# Side-chain replacements in a nanobody against 5-hydroxyisourate hydrolase

The target is 5-hydroxyisourate hydrolase from Bacillales.

Target sequence: MPSLSTHVLDLHHGIPAQNVKIELFYQQENEPKELITTVITNSDGRCDEQMVTNENWRQGTYELVFHVSDYYKAKNVCLPTPNFLTTVPVRFNMTESPSHYHVPLLVTPWGYQVYRGS

Starting nanobody, numbered sequentially along the chain: QVQLQESGGGLVQTGGSLRLSCKASGRTFTIIGAAWSRQAPGKQREFVASIIWRDGTTYYSGSVKGRFTVSRDNAKETVYLQMNDLKPEDSAVYYCAAFVLEYDDDGPDIYLYWGRGTQVTVSS

A model of the two together, with the target as the first chain:
């Protein structure tokens, strides 16, 4: 089974985005999405925990949900209420190959750029 | 792997102007964003300005908005900070940061590099 990682960078402050909550969901056709795990980024903007394990692995469609509004609120960024961005969803497919998926994210309070590695 | 080289700092009188430059160099990389921060003695490093490389969208701190302009030259892989109407409170070491896509066995990841900084001193 492949592994899944992410890396969150905060362009607005020029730092890795620490303490960003990220939810991983699994999506089957015609079913509600299933929460697989929740992780929080470390001081490097990465996650120390493995999001995909032998116990939860299935081939199919996954969705990472990054809680960017809460991150910027904690950094005391003065934003209009309600904030323009709330969460950032990234939906993608995973198969047995490649052996690793990396999904880095560059964020601002008003936008984001997502990349797929591997 | 990527090095940032800042230049353009110095001593300037209140009301004057300076232009800072930050050149990125190295092997096989793509800049996707850049930022300027500054640190005055006894203070924490603070955000000054940033730019999204692809579309040129800029962001500024409130203390510099309207006086400073961040820009980039894609061909030279260089980011600039034009500082106008300088004030004594703008005195600081100015640091450049670059957000870079670099490729490894897992494909591209985003890396953050900092320069060593350049001193800006604004006299009254």
């Amino acid at each position: 089974m492949p592994s899944l990682s992410t890396h969150v960078l905060d362009l607005h402050h020029g730092i890795p985005a620490q303490n960003v909550k990220i939810e991983l969901f699994y999506q089957q056709e015609n079913e509600p999405k299933e929460l697989i795990t929740t992780v929080i980024t470390n001081s490097d903007g990465r996650c120390d925990e493995q999001m995909v394990t032998n116990e939860n692995w299935r081939q199919g469609t996954y969705e990472l949900v990054f809680h960017v509004s809460d991150y910027y609120k904690a950094k005391n960024v003065c934003l209009p209420t309600p904030n323009f961005l709330t969460t950032v969803p990234v939906r993608f497919n995973m198969t047995e190959s490649p052996s690793h998926y990396h999904v880095p994210l560059l964020v601002t309070p008003w936008g984001y750029q997502v990349y797929r590695g591997s | 792997q990527v090095q940032l080289q800042e230049s353009g700092g110095g001593l300037v009188q209140t009301g004057g102007s300076l232009r800072l430059s930050c050149k990125a160099s190295g092997r096989t990389f793509t800049i996707i964003g850049a930022a300027w921060s500054r640190q005055a003695p006894g203070k924490q490093r603070e955000f000054v300005a940033s730019i999204i490389w692809r579309d040129g969208t800029t962001y500024y701190s409130g203390s510099v908005k309207g006086r400073f302009t961040v820009s980039r030259d894609n061909a030279k892989e260089t980011v600039y900070l034009q500082m106008n109407d300088l004030k004594p409170e703008d005195s600081a070491v100015y640091y450049c940061a670059a957000f870079v896509l670099e490729y490894d066995d897992d494909g591209p990841d985003i890396y953050l590099y900092w320069g060593r900084g350049t001193q800006v001193t604004v006299s009254s």

All structures and outcomes described here are computed predictions that have not been checked by experiment.

## Trial 1: I32L

The CDR1 replacement I32L was disfavored by the calculation relative to the parent, the best design so far and here the starting nanobody. I32 had rested against target L106 and Y115, whereas the variant could not be placed on the target with confidence. Leucine is the same size but branches farther from the backbone, so shape probably mattered.

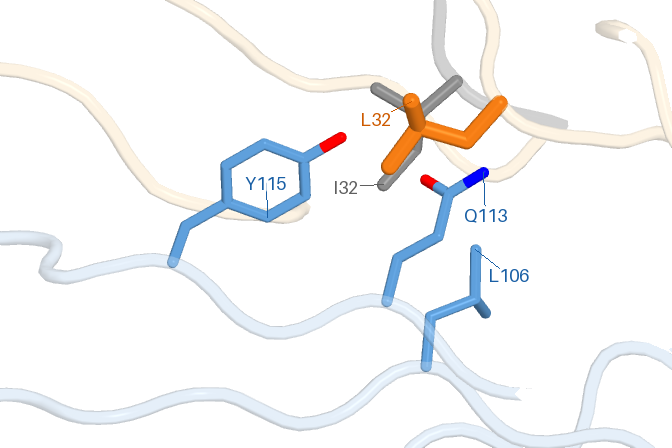
I32L near target L106, Q113 and Y115, with the old side chain gray, the new one orange and the target's residues blue. Dashes in these pictures mark polar contacts in a single prediction; the text follows the consensus of the predictions, so the two can differ.

## Trial 2: A35Y

A35Y, also in CDR1, was predicted to destabilize the complex. The small alanine had only grazed target L11, and the tyrosine variant gave no reliable binding geometry. A light contact need not mean spare room, and there may have been none for an aromatic ring.

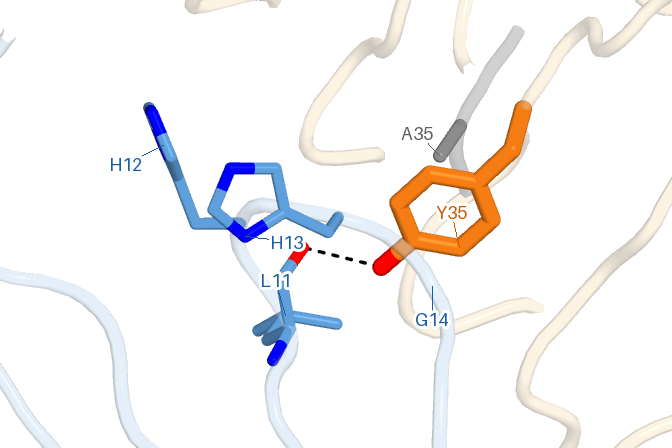
A35Y beside target L11, H12, H13 and G14.

## Trial 3: F99Y

With F99Y in CDR3, the modelled interface deteriorated. The parent's phenylalanine lay against target L9, D10, L11, G14 and L106, a leucine-rich patch. Tyrosine adds only a hydroxyl, which may have been hard to fit or to hydrogen-bond there, although the variant's placement was too uncertain to tell.

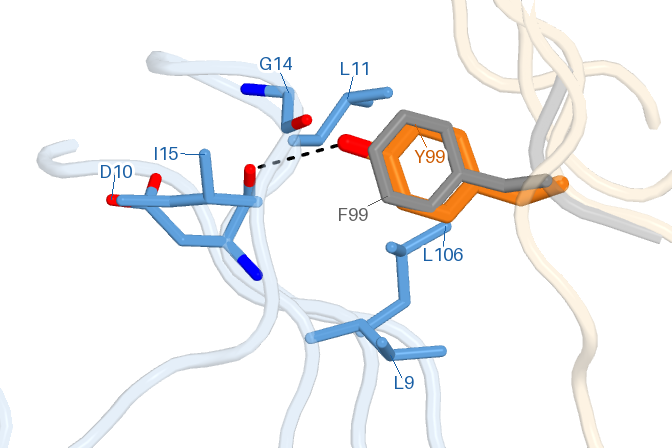
F99Y among target L9, D10, L11, G14, I15 and L106.

## Trial 4: I32Y/G33I/F99H

The I32Y/G33I/F99H variant was predicted to bind much more weakly. It added bulk in CDR1, where I32 met target L106 and Y115 and G33 brushed target L11, and put a polar ring on the leucine patch under F99. No trustworthy complex emerged, and the loss could not be assigned to any one replacement.

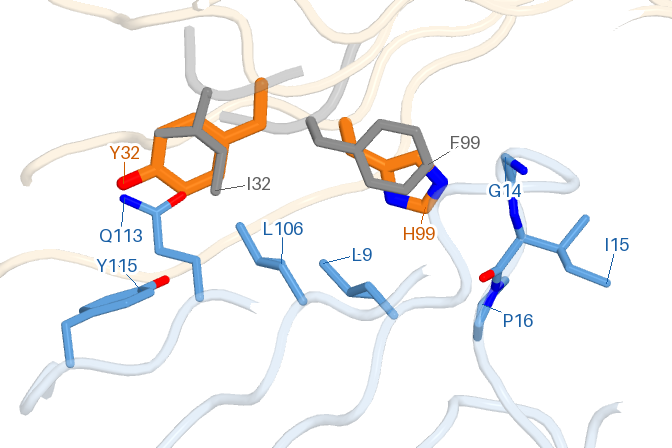
F99H and I32Y with target L9, G14, I15, P16, L106, Q113 and Y115.

## Trial 5: I110N/L112Y

The calculation disfavored the CDR3 pair I110N/L112Y. I110 had contacted target L9, P104, L105 and L106 while its backbone hydrogen-bonded to target H7, and L112 had covered target G14 and I15. Asparagine is a poor match for such nonpolar neighbors, and tyrosine needs more space than leucine. Either might have been responsible, since the variant's position on the target remained uncertain.

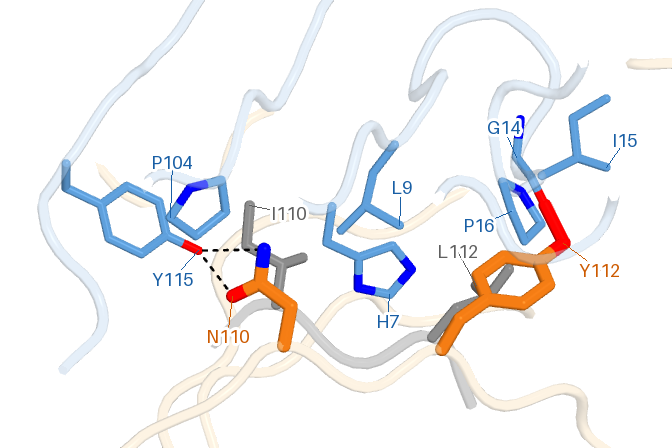
I110N and L112Y near target H7, L9, G14, I15, P16, P104 and Y115.

## Trial 6: F99W

F99W was predicted to destabilize the complex severely, and the model found no dependable arrangement of the two proteins. Tryptophan is larger than phenylalanine and carries a polar NH. Together with F99Y, this suggested that the site around target L9, L11 and L106 suited a plain phenyl ring, with little tolerance for added bulk or polarity.

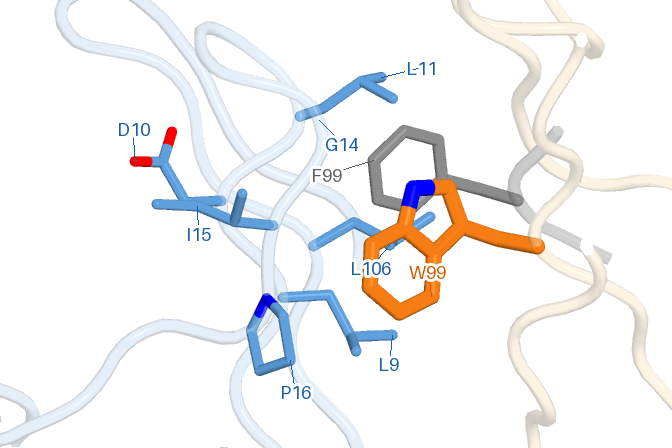
F99W among target L9, D10, L11, G14, I15, P16 and L106.

## Trial 7: I32Y/A34G/D106P

For I32Y/A34G/D106P, the modelled interface deteriorated sharply. In the parent, I32 met target L106 and Y115, A34 skimmed target L11, and D106 in CDR3 touched target H100 and shared a backbone hydrogen bond with target S118. Glycine loosens a backbone, while proline restricts it and lacks an amide hydrogen. I32Y had also appeared in trial 4, but it was never isolated, and this variant too could not be positioned reliably.

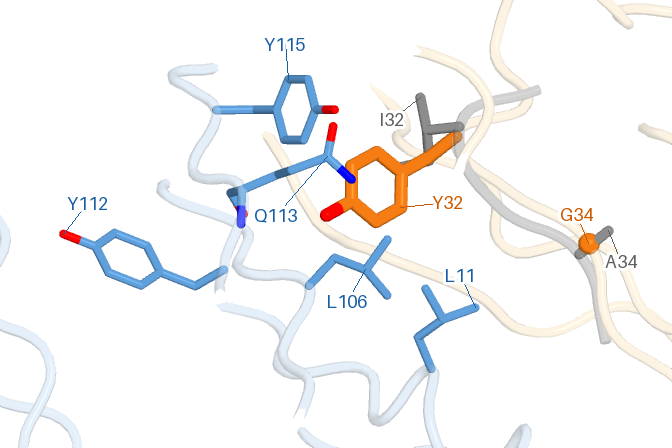
I32Y and A34G, with the variant laid onto the earlier design's pose, near target L11, L106, Y112, Q113 and Y115.

## Trial 8: I52F

I52F in CDR2 was predicted to bind more tightly and became the new parent. Isoleucine had reached only target Q113. Phenylalanine kept that contact and extended to target L11, L106, T108, G111 and Y112. The broad ring apparently covered a partly hydrophobic strand surface that the smaller side chain had left unused.

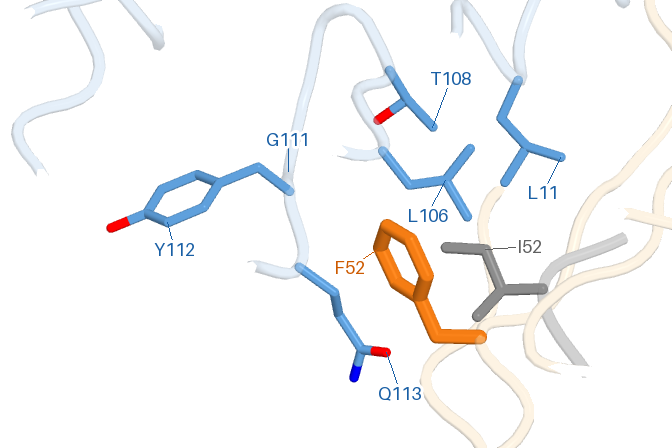
I52F with target L11, L106, T108, G111, Y112 and Q113.

## Trial 9: T28N

The CDR1 replacement T28N was favored by the calculation and carried forward. Neither threonine nor asparagine made a persistent contact with the target, so the contacts did not explain the gain.

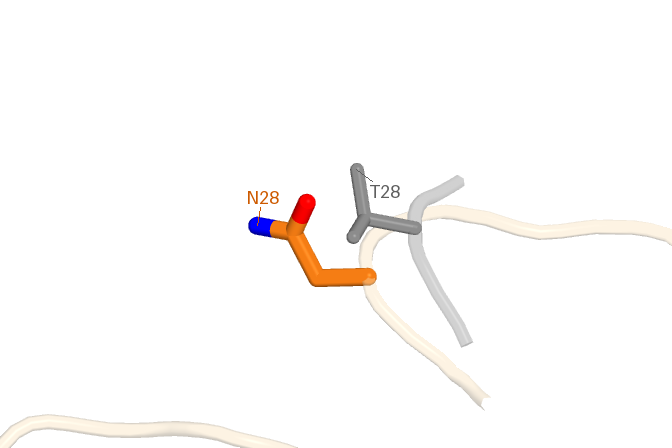
T28N, with no target residue close enough to be drawn.

## Trial 10: P108S/L112I

Together, P108S/L112I improved the modelled interface, and both were kept. In CDR3, P108 had lain against target G117. Serine, which offers a backbone NH and a hydroxyl that proline lacks, instead hydrogen-bonded to target S118 through both backbone and side chain. I112 retained the leucine's contacts with target G14 and I15 and added L9 and P16. Better polar pairing and wider nonpolar contact were both plausible contributors, and the trial did not separate them.

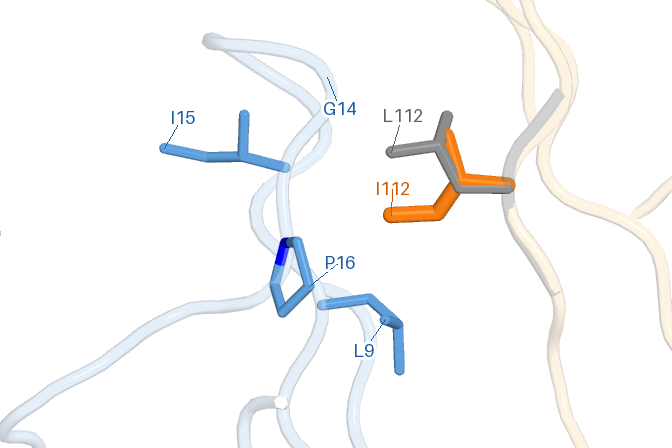
L112I against target L9, G14, I15 and P16.

## Trial 11: F52Q

F52Q was strongly disfavored by the calculation. Glutamine touched only target Q113, as the original isoleucine had, giving up the rest of the ring's footprint. Binder S108 also lost hydrogen bonds to target S118. The three residues tried at position 52 suggested that it needed a broad nonpolar face, which a flexible amide could not supply.

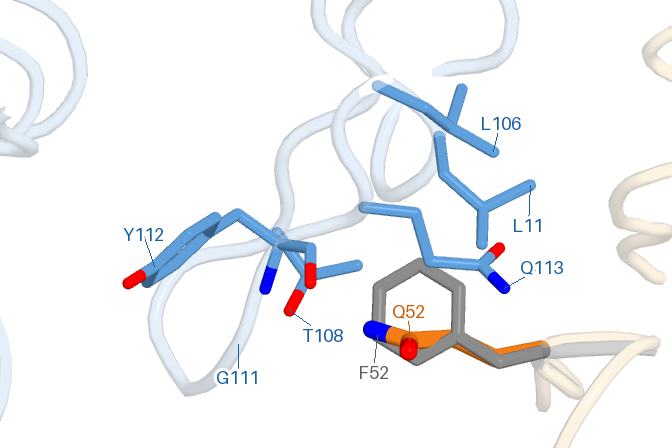
F52Q with target L11, L106, T108, G111, Y112 and Q113.

## Trial 12: I32V

I32V was predicted to stabilize the complex and joined the parent. Valine stayed against target Y115 but no longer reached target L106, while binder R54 in CDR2 gained contact with Y115. Unlike leucine and tyrosine, tried on the starting design, valine keeps isoleucine's branch next to the backbone. Its smaller size may have let neighboring side chains settle more closely.

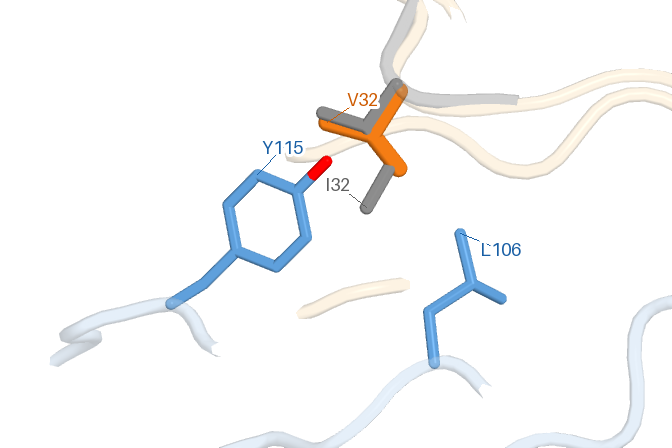
I32V beside target L106 and Y115.

## Trial 13: G33A/D106G

G33A/D106G left predicted binding essentially unchanged, and the parent was retained. The added methyl group of A33 rested on target L11, which glycine had only brushed. By this stage binder D106 made just a glancing contact with target S118, and glycine did the same. The effects may have been negligible or may have cancelled.

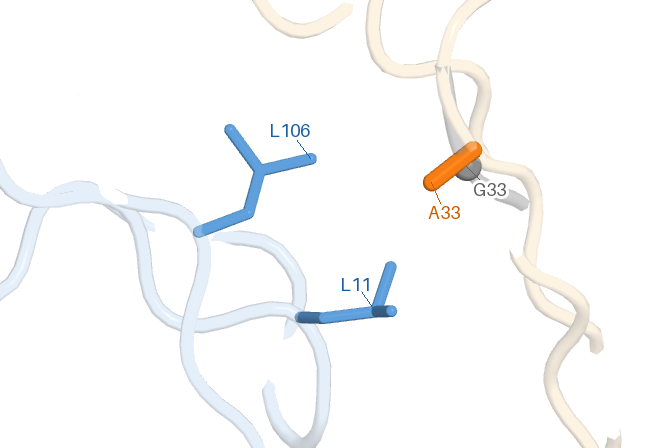
G33A beside target L11 and L106.

## Trial 14: I51L

The calculation was indifferent to I51L in CDR2, so it was not adopted. Both isomers made only marginal contact with target L11. Unlike the same exchange at position 32, this one probably changed little that the target could sense.

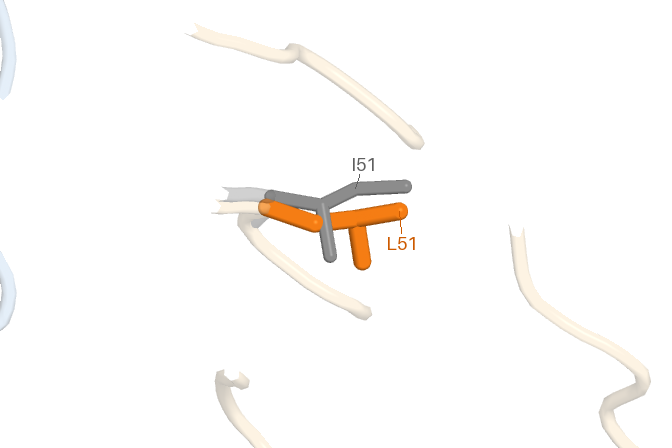
I51L, with no target residue near enough to be shown.

## Trial 15: W53F/L101F/G107S

The W53F/L101F/G107S variant was predicted to bind more tightly and replaced the parent. In CDR3, L101 had by now no lasting target contact, whereas F101 lay against target G117, where the absence of a side chain lets a ring approach the backbone. Position 53 in CDR2 still made no steady contact, and position 107 still only grazed target S118. Elsewhere, binder R54 gained contact with target Q113, and binder S108 picked up a hydrogen bond to S118. F101 offered the most direct explanation but was not tested alone.

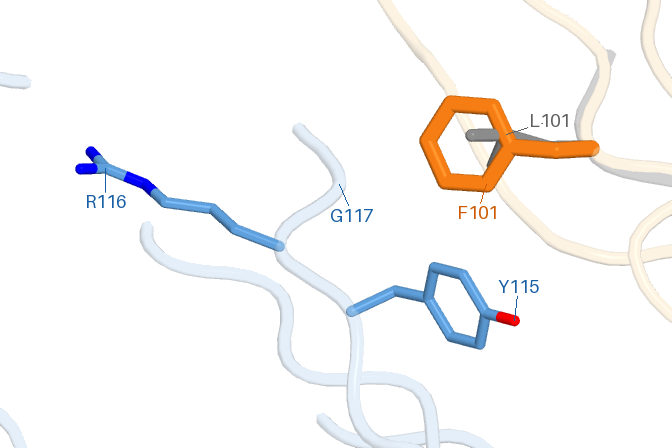
L101F near target Y115, R116 and G117.

## Trial 16: G33S/R54N

G33S/R54N made the modelled interface deteriorate and was dropped. R54 had stretched along target Q113 and Y115 and hydrogen-bonded to the backbone of target V114. The shorter asparagine managed only a hydrogen bond to Q113, while S33 pressed on target L11. Binder F52 lost target G111, although binder F47 and I110 gained target W110 and L106, respectively. Losing arginine's reach was a plausible cause, but a hydroxyl beside L11 could also have contributed.

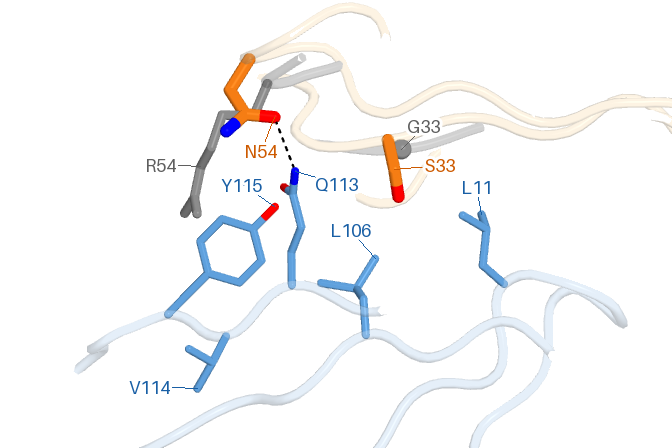
R54N and G33S with target L11, L106, Q113, V114 and Y115.

## Trial 17: D109T

D109T in CDR3 was predicted to destabilize the complex and was not kept. Aspartate had formed a salt bridge with target R46 and both contacted and hydrogen-bonded to target H7 and H102. Neutral threonine hydrogen-bonded to H7 and R46 but gave up H102 and the charge pairing. Binder F101 also lost target G117, and binder S108 lost backbone hydrogen bonds to target S118, although binder F47 gained target W110. The carboxylate probably helped anchor this whole stretch of the loop.

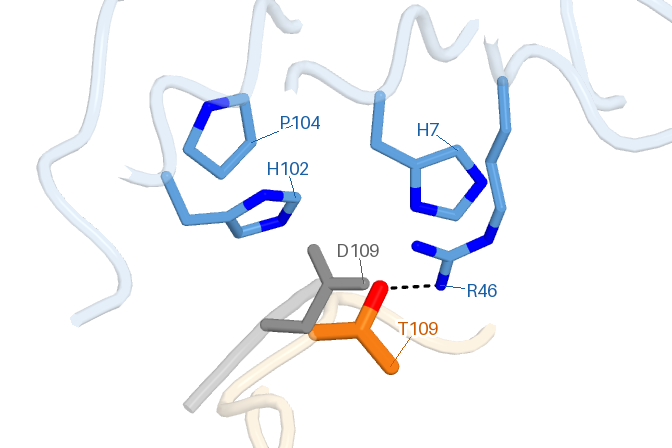
D109T among target H7, R46, H102 and P104.

## The resulting design

The best design was the one from trial 15, carrying T28N/I32V/I52F/W53F/L101F/G107S/P108S/I112 in place of the starting residues, with I112 arising from L112I. It was predicted to bind far more tightly than the starting nanobody, and its interface was modelled with confidence.

Final sequence: QVQLQESGGGLVQTGGSLRLSCKASGRNFTIVGAAWSRQAPGKQREFVASIFFRDGTTYYSGSVKGRFTVSRDNAKETVYLQMNDLKPEDSAVYYCAAFVFEYDDDSSDIYIYWGRGTQVTVSS

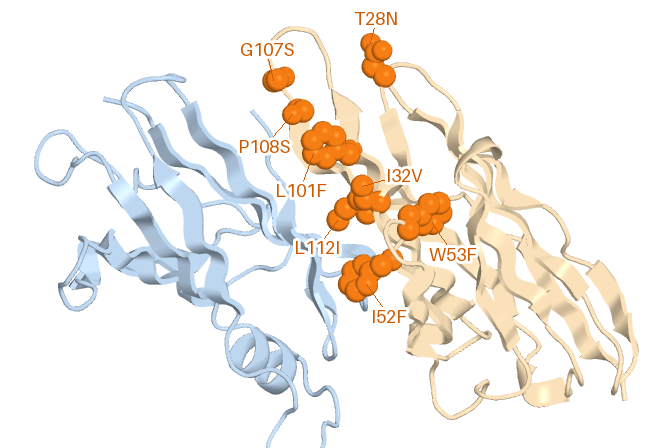
The whole final complex, with the target pale blue, the binder pale orange and the side chains that differ from the start as orange spheres.

## What this target wants from a binder

The predictions favor close nonpolar contact with the target's strands. That means phenylalanine at binder positions 99 and 52, flanking target L11 and L106, and compact valine at 32 against target Y115. The best design also had isoleucines at 110 and 112, covering target L9, P104, I15 and P16. Binder F47, S50, Y59 and W114 supplied further contacts but were never varied.

Around these, the predictions favor aspartate at binder position 109, facing target R46, H7 and H102. With less certainty, because they were tested only in combinations, they also favor long arginine at 54 along target Q113 to Y115, serine at 108 pairing with target S118, and phenylalanine at 101 over target G117.

By the same calculations, a binder should avoid larger or more polar rings at 99, glutamine at 52, leucine at 32, tyrosine at 35 and loss of the charge at 109. Added bulk was favored where it found more target surface to cover, as at 52, and disfavored where the fit already appeared snug.